# Designing a minibinder against a DUF2513 domain-containing protein

Target sequence: MKLNHDCVRSVLLYLEEEMGLRSVLFASEIELEEYEMNDILYTVEKLSEAGFLNCISASDLNRTDYSIRSITWIGHQFLDNIRDENVFKEVKTTVFEKVGSASLLILSELTREFIMKKLGL

Starting binder: SPAEFARQVVLVGPDVLDAARRNGKSDDEVERAIRELARTGSPEQRVFARALLNSVRAQREERRRQ

Here is the predicted structure of the unmutated complex.
């Protein structure tokens, strides 16, 4: 399955709104009418792997599910960076859709080099 | 991917703050350099720099409370 970036943002916003301190919510309980449950489950799995969500597998013999305990610190920072819909469109089209993983590493290294150079280092 | 983008932003912030401090440079000088990249970089560099600036500001605020 391919990761849907719109679903990523929608899931994070939903969890931010629905989860309180010490809340637990199952991924199967997420109600986002724009997305199929398999897209939501896949999105939660990838967000957990990325360190944006604290999840525990709640899967059984017949189906996949996740117990979501919190949005992580990194998850909150990411959501804040993409909260504005116009900013999200720019990030999606500029970076998510155009820049692969190897190119992100290069971008990161060039950024470090730029900063060090400006500091005279 | 969104995950890799976020991971790189989180890694770079502490790295550059720590490197600057080791070399007698202020956190403000780091932020100024990031703001310059956000203004003068390629489209990809500008997007990355804006996210990085947010991350660095959050990191500075957390360290200030300690």
């Amino acid at each position: 399955m391919k990761l849907n970036h719109d679903c990523v943002r929608s899931v994070l916003l939903y969890l931010e709104e629905e989860m309180g301190l010490r809340s637990v919510l199952f991924a199967s309980e997420i109600e986002l009418e724009e997305y199929e449950m398999n897209d939501i489950l896949y999105t939660v799995e990838k967000l957990s792997e990325a360190g944006f969500l604290n999840c525990i597998s709640a899967s059984d013999l017949n189906r996949t599910d996740y117990s979501i305990r919190s949005i992580t610190w990194i998850g909150h920072q990411f959501l804040d960076n993409i909260r504005d819909e116009n900013v999200f469109k720019e990030v999606k089209t500029t970076v998510f859709e155009k820049v692969g993983s190897a190119s992100l590493l290069i971008l990161s290294e060039l950024t470090r080099e730029f900063i060090m150079k400006k500091l005279g280092l | 991917s969104p995950a890799e983008f976020a991971r790189q932003v989180v890694l770079v912030g502490p790295d550059v703050l720590d490197a600057a401090r080791r070399n007698g440079k202020s956190d403000d000088e780091v932020e100024r350099a990031i703001r310059e990249l956000a203004r003068t970089g390629s489209p990809e560099q500008r997007v990355f720099a804006r996210a990085l600036l947010n991350s660095v500001r959050a990191q500075r605020e957390e360290r200030r409370r300690q």

Every structure and binding outcome here is predicted by computer rather than measured.

## Variant 1

What happens when the starting binder, the first parent, takes I to V at position 34, E to Y at 44, V to Q at 47 and F to T at 48?

It is predicted to bind far worse, and no reliable complex emerges. In the parent, V47 touches target E90, V91 and V95, while F48 covers target L107, S108 and T111. Making both polar probably costs nonpolar packing, though no swap is isolated.

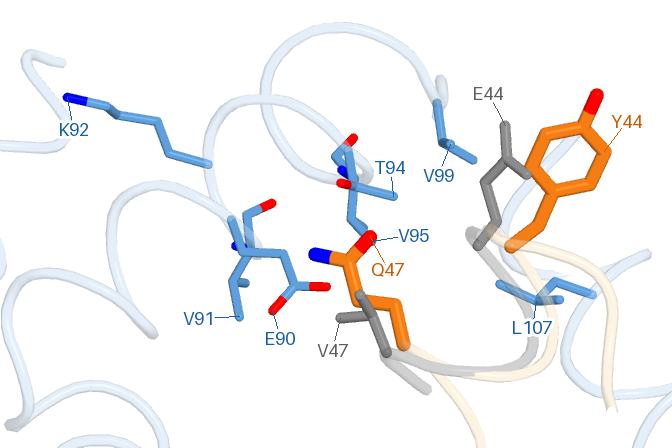
E to Y at 44 and V to Q at 47, overlaid on the parent near target V91, V95 and L107 (old side chains gray, new orange, target blue). The close-ups each come from a single predicted structure, whose polar contacts are dashed; the text follows the consensus of the predictions, so the two can differ.

## Variant 2

How do V to S at position 47 and L to I at 52 fare?

The pair is predicted to be harmful, leaving the binder's placement uncertain. Binder L52 only grazes target T111 and I115, so shrinking the well-packed V47 is the likelier cause.

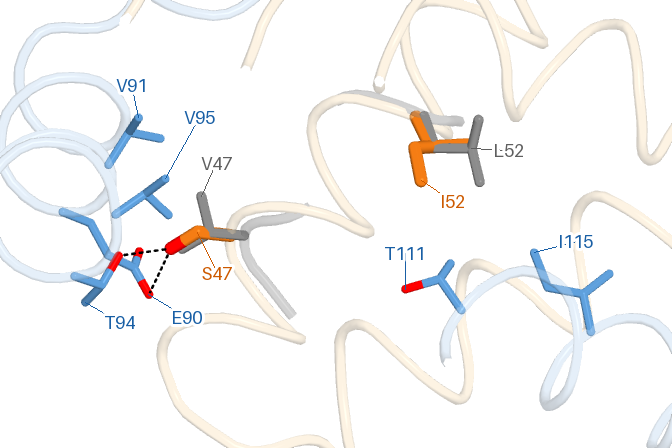
V to S at 47 and L to I at 52, with target V91, V95, T111 and I115.

## Variant 3

What does N to H at position 23 do?

The swap is predicted to be neutral, and the parent stays. Either side chain rests against target L121.

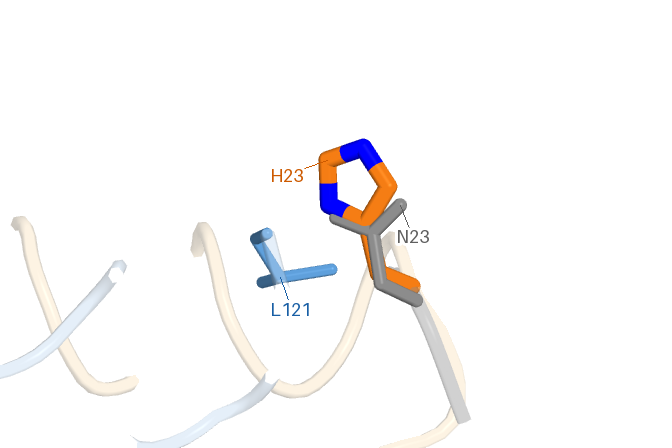
N to H at 23, beside target L121.

## Variant 4

What about V to I at position 10 with I to L at 34?

These are predicted to be harmless but are not kept. Binder I10 meets target I74 more fully than valine does, and L34 still touches target I115.

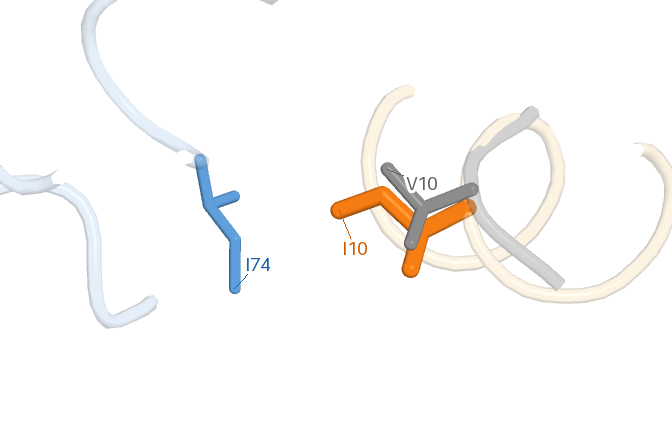
V to I at 10, beside target I74.

## Variant 5

What follows from V to Q at position 10, A to S at 33, E to L at 44 and R to L at 50?

Predicted binding is worse, with no dependable pose. Leucine cannot preserve the salt bridge from binder R50 to target E90, and serine adds polarity near target I115. Either could contribute.

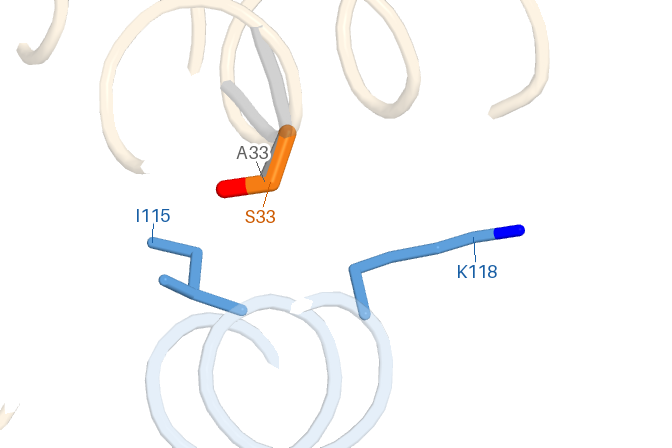
A to S at 33, overlaid on the parent near target I115 and K118.

## Variant 6

How does the binder respond to L to R at position 11 and E to Q at 44?

It is predicted to bind better and becomes the parent. Where L11 only brushes target R112, the long, positive R11 forms a hydrogen bond to target S108 and a salt bridge with E109. Binder Q44 keeps target L107 and adds T94. Charge pairing plausibly helps, but the swaps are not tested separately.

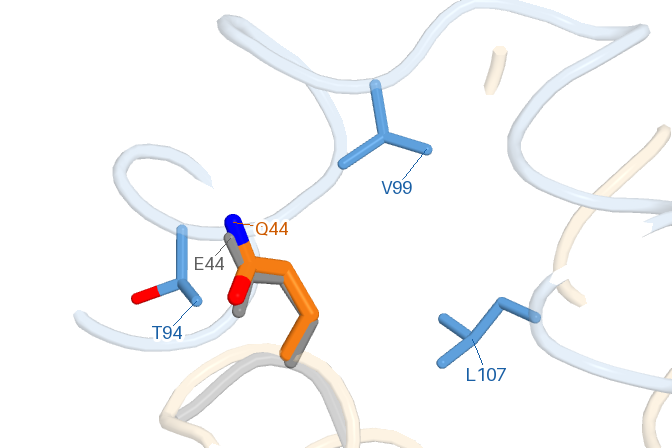
E to Q at 44, with target T94, V99 and L107.

## Variant 7

What comes of R to L at position 11, N to S at 23, N to R at 54 and Q to M at 59?

The set is predicted to be deleterious. The binder loses R11's links to target S108 and E109, a likely cost, and N54's hydrogen bond to target N81 gives way to packing.

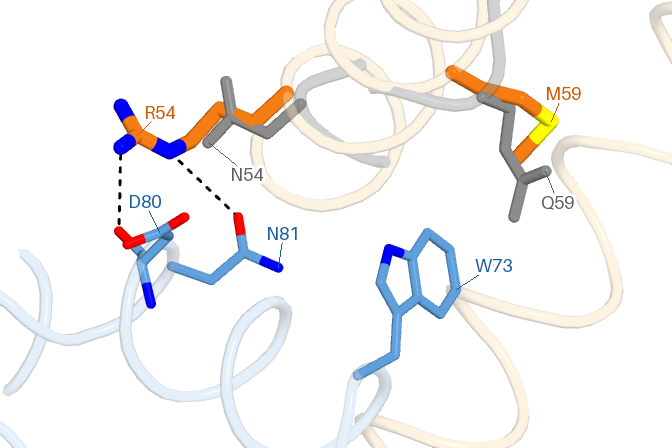
N to R at 54 and Q to M at 59, with target W73, D80 and N81.

## Variant 8

What is the effect of V to R at position 47?

This swap alone is predicted to be very harmful, and the pose becomes uncertain. Valine fits against target E90, V91, T94 and V95. Arginine is probably too long and polar for that spot, despite the nearby acid.

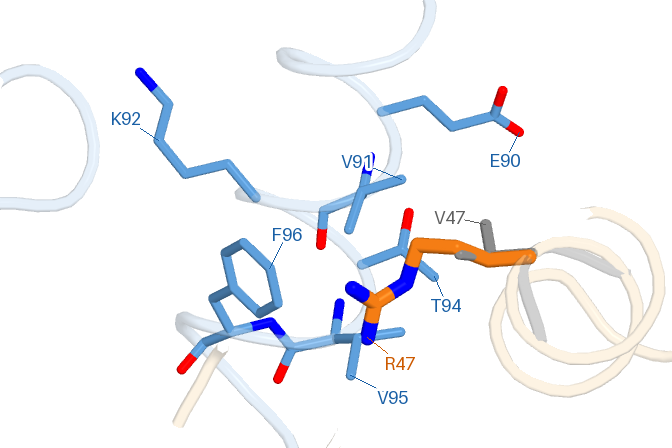
V to R at 47, overlaid on the parent near target E90, V91, T94 and V95.

## Variant 9

How does A to D at position 51 turn out?

Worse binding is predicted. Both residues touch target N81, but the binder's first helix loses contact with target L3, S101 and L105. Accommodating a charge may shift the whole binder.

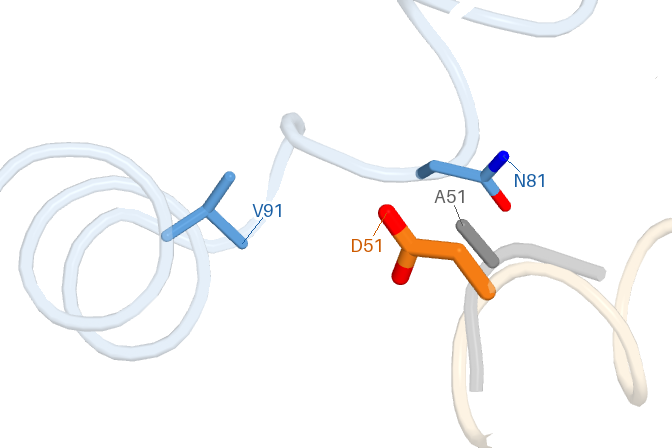
A to D at 51, with target N81 and V91.

## Variant 10

What results from P to A at position 2, R to L at 11, A to V at 33 and N to R at 54?

Together they are predicted to be strongly deleterious. Binder A2 keeps target F78 and F96 but loses L3 and H5, and the salt bridge to target E109 disappears. These losses may outweigh the wider reach of binder V33.

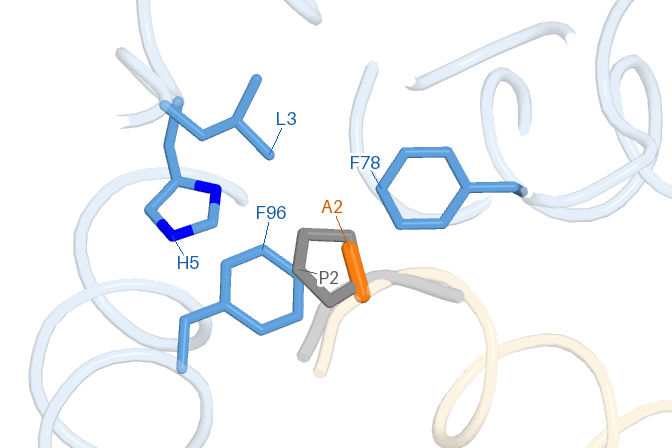
P to A at 2, with target L3, H5, F78 and F96.

## Variant 11

What does A to Q at position 6 bring?

The swap is predicted to be beneficial and is carried forward. Glutamine retains alanine's packing against target F52 and F78, while its amide reaches target N81. That added hydrogen bond probably explains the gain.

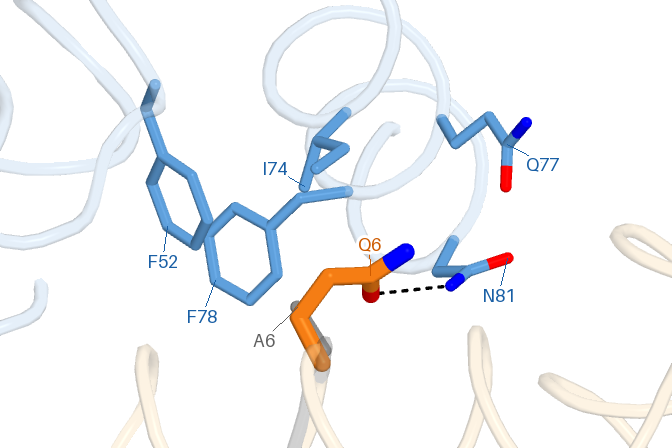
A to Q at 6, with target F52, F78 and N81.

## Variant 12

How does R to E at position 21 compare with the parent?

It is predicted to be neutral and is not adopted. Neither residue holds a lasting contact with the target, which may be why reversing the charge matters little.

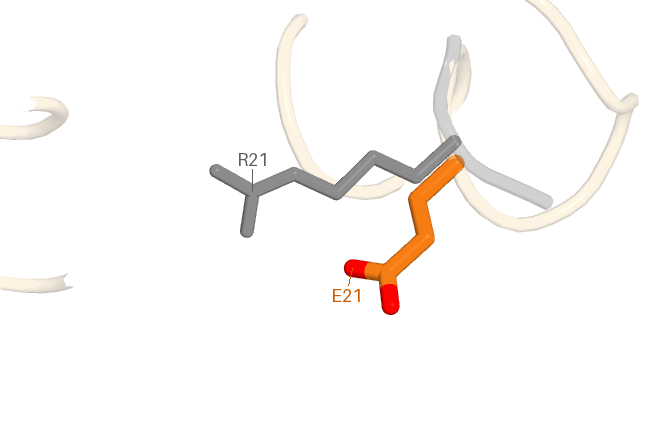
R to E at 21, with no target residue near enough to show.

## Variant 13

What happens with P to M at position 2 and Q to A at 6?

The variant is predicted to bind much worse. Binder M2 trades target L3 for V8, and A6 gives up the hydrogen bond to target N81. Undoing the glutamine gain likely accounts for some of the drop, and losing the rigid proline may add to it.

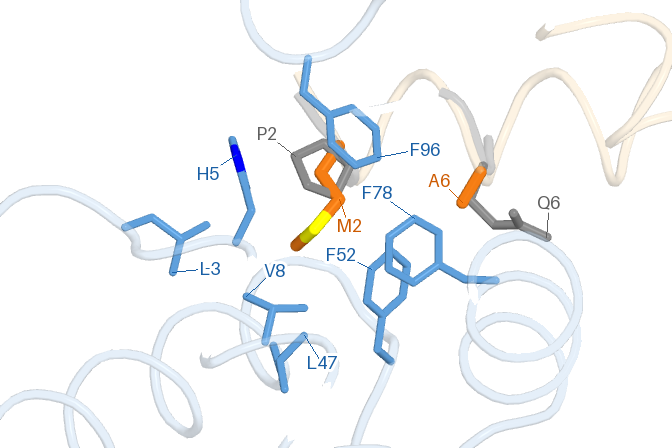
P to M at 2 and Q to A at 6, with target L3, V8, F52 and F78.

## Variant 14

What about L to P at position 37, Q to M at 44, Q to W at 45 and F to H at 48?

This combination is predicted to be very harmful and yields no trustworthy complex. In the parent, L37 lies against target T111 and F114, and the other three touch target L107. Proline may break the binder's second helix, while histidine may pack less well than phenylalanine.

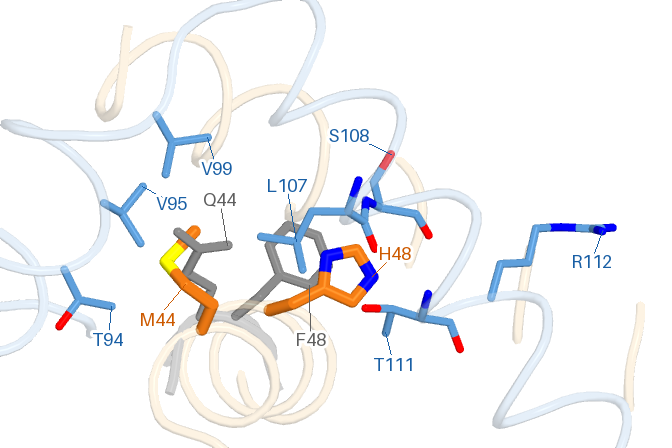
Q to M at 44 and F to H at 48, overlaid on the parent near target L107, S108 and T111.

## Variant 15

Where do Q to L at position 6 and K to L at 25 lead?

Predicted binding is far worse, without a settled pose. Leucine cannot make glutamine's hydrogen bond to target N81. Replacing the binder's loop residue K25, which touches target L119 and L121, may also matter.

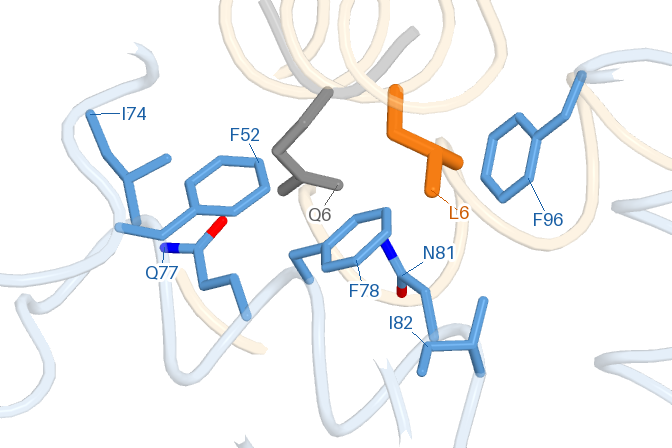
Q to L at 6, overlaid on the parent near target F52, F78 and N81.

## Variant 16

How do N to M at position 23, V to I at 30, E to K at 36 and S to R at 55 perform?

They are predicted to be highly deleterious, and the binder cannot be placed reliably. Its E36 pairs with target K118, which a lysine would likely repel. Bulky arginine also replaces binder S55, a hydrogen-bond partner of target Q77.

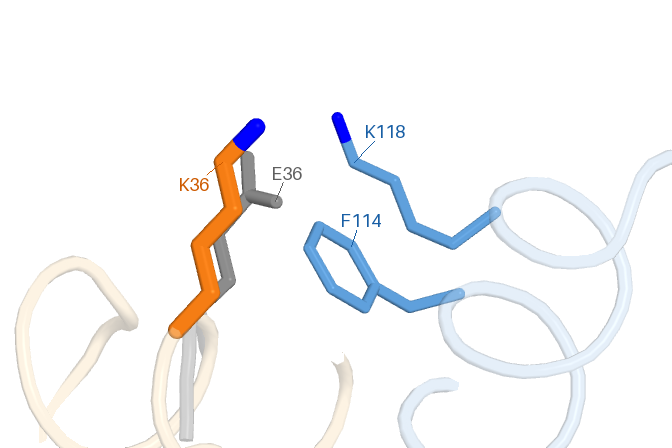
E to K at 36, overlaid on the parent near target F114 and K118.

## Variant 17

What follows from V to Q at position 9, R to E at 21, N to H at 23 and N to R at 54?

The set is predicted to be helpful, and all four enter the parent. Binder R54 lies against target D80 and N81, replacing a hydrogen bond to N81. Binder H23 keeps target L121, while Q9 and E21 make no consistent contact. Arginine may suit the acidic D80, but it also appears in two poorer variants, both lacking binder R11. The contacts leave the cause open.

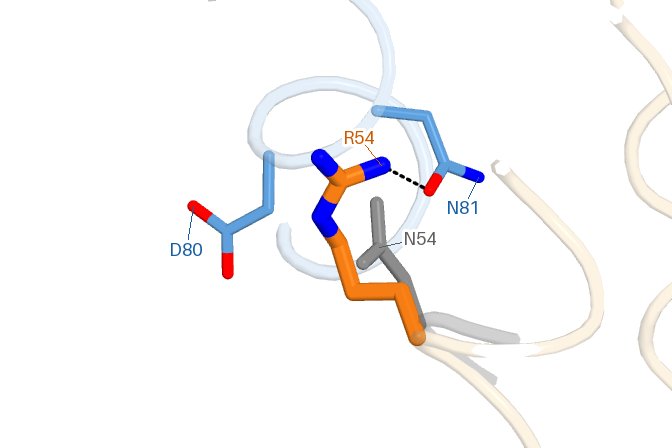
N to R at 54, with target D80 and N81.

## Variant 18

What comes of A to P at position 3, Q to R at 44, Q to G at 45 and R to L at 54?

Much worse binding is predicted, with no clear placement. Both of the parent's glutamines touch target L107, and its A3 touches target A50. Besides altering these contacts, proline and glycine may unsettle the helices.

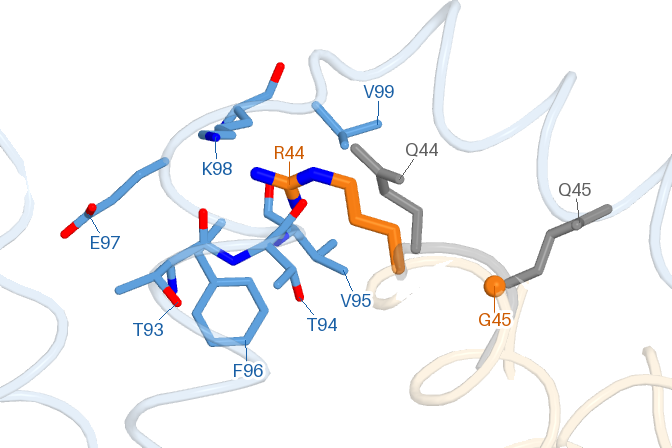
Q to R at 44 and Q to G at 45, overlaid on the parent near target T94, K98 and V99.

## Variant 19

What do E to L at position 36 and F to L at 48 do?

The pair is predicted to be harmful. Binder L36 still touches target F114 and K118 but forms no salt bridge. The smaller L48 keeps target L107 and gains L104 while losing S108 and T111. Either swap could be responsible.

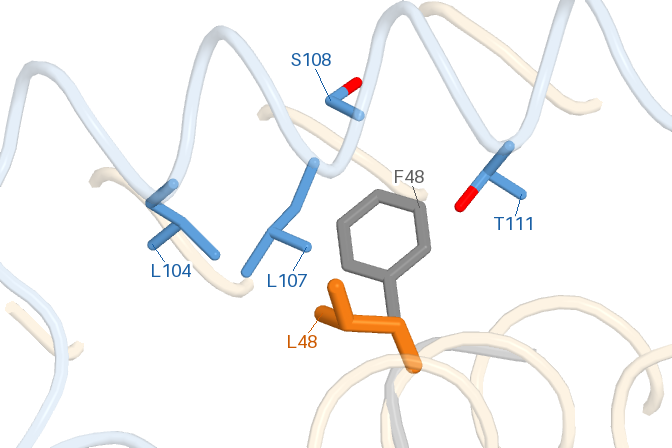
F to L at 48, with target L104, L107, S108 and T111.

## The final design

Variant 17 is the overall best and is predicted to bind far better than the start. It carries Q6, Q9, R11, E21, H23, Q44 and R54.

Final binder: SPAEFQRQQVRVGPDVLDAAERHGKSDDEVERAIRELARTGSPQQRVFARALLRSVRAQREERRRQ

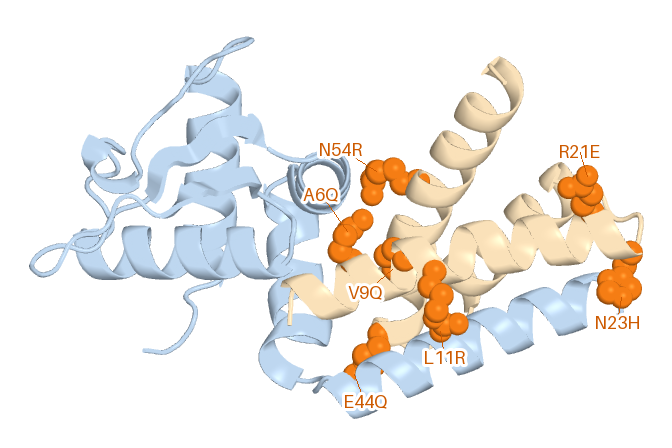
The final complex, with the target pale blue, the binder pale orange and side chains that differ from the start as orange spheres.

## What this target wants

The predictions favor nonpolar packing: binder P2 and F5 around target F96, L37 against target T111 and F114, a compact V47 against target V91 and V95, and an aromatic F48 across target L107, S108 and T111.

They also favor well-placed polar partners: binder Q6 for target N81, and binder R11, E36 and R50 opposite target E109, K118 and E90, respectively. Of these, only Q6 is supported by a single swap.

Arginine at binder position 47 and aspartate at 51 are each predicted to be harmful alone. Combined swaps argue, less directly, against removing salt bridges, replacing P2 or F48, and adding proline or glycine to the helices. Binder positions 21 and 23 appear more forgiving.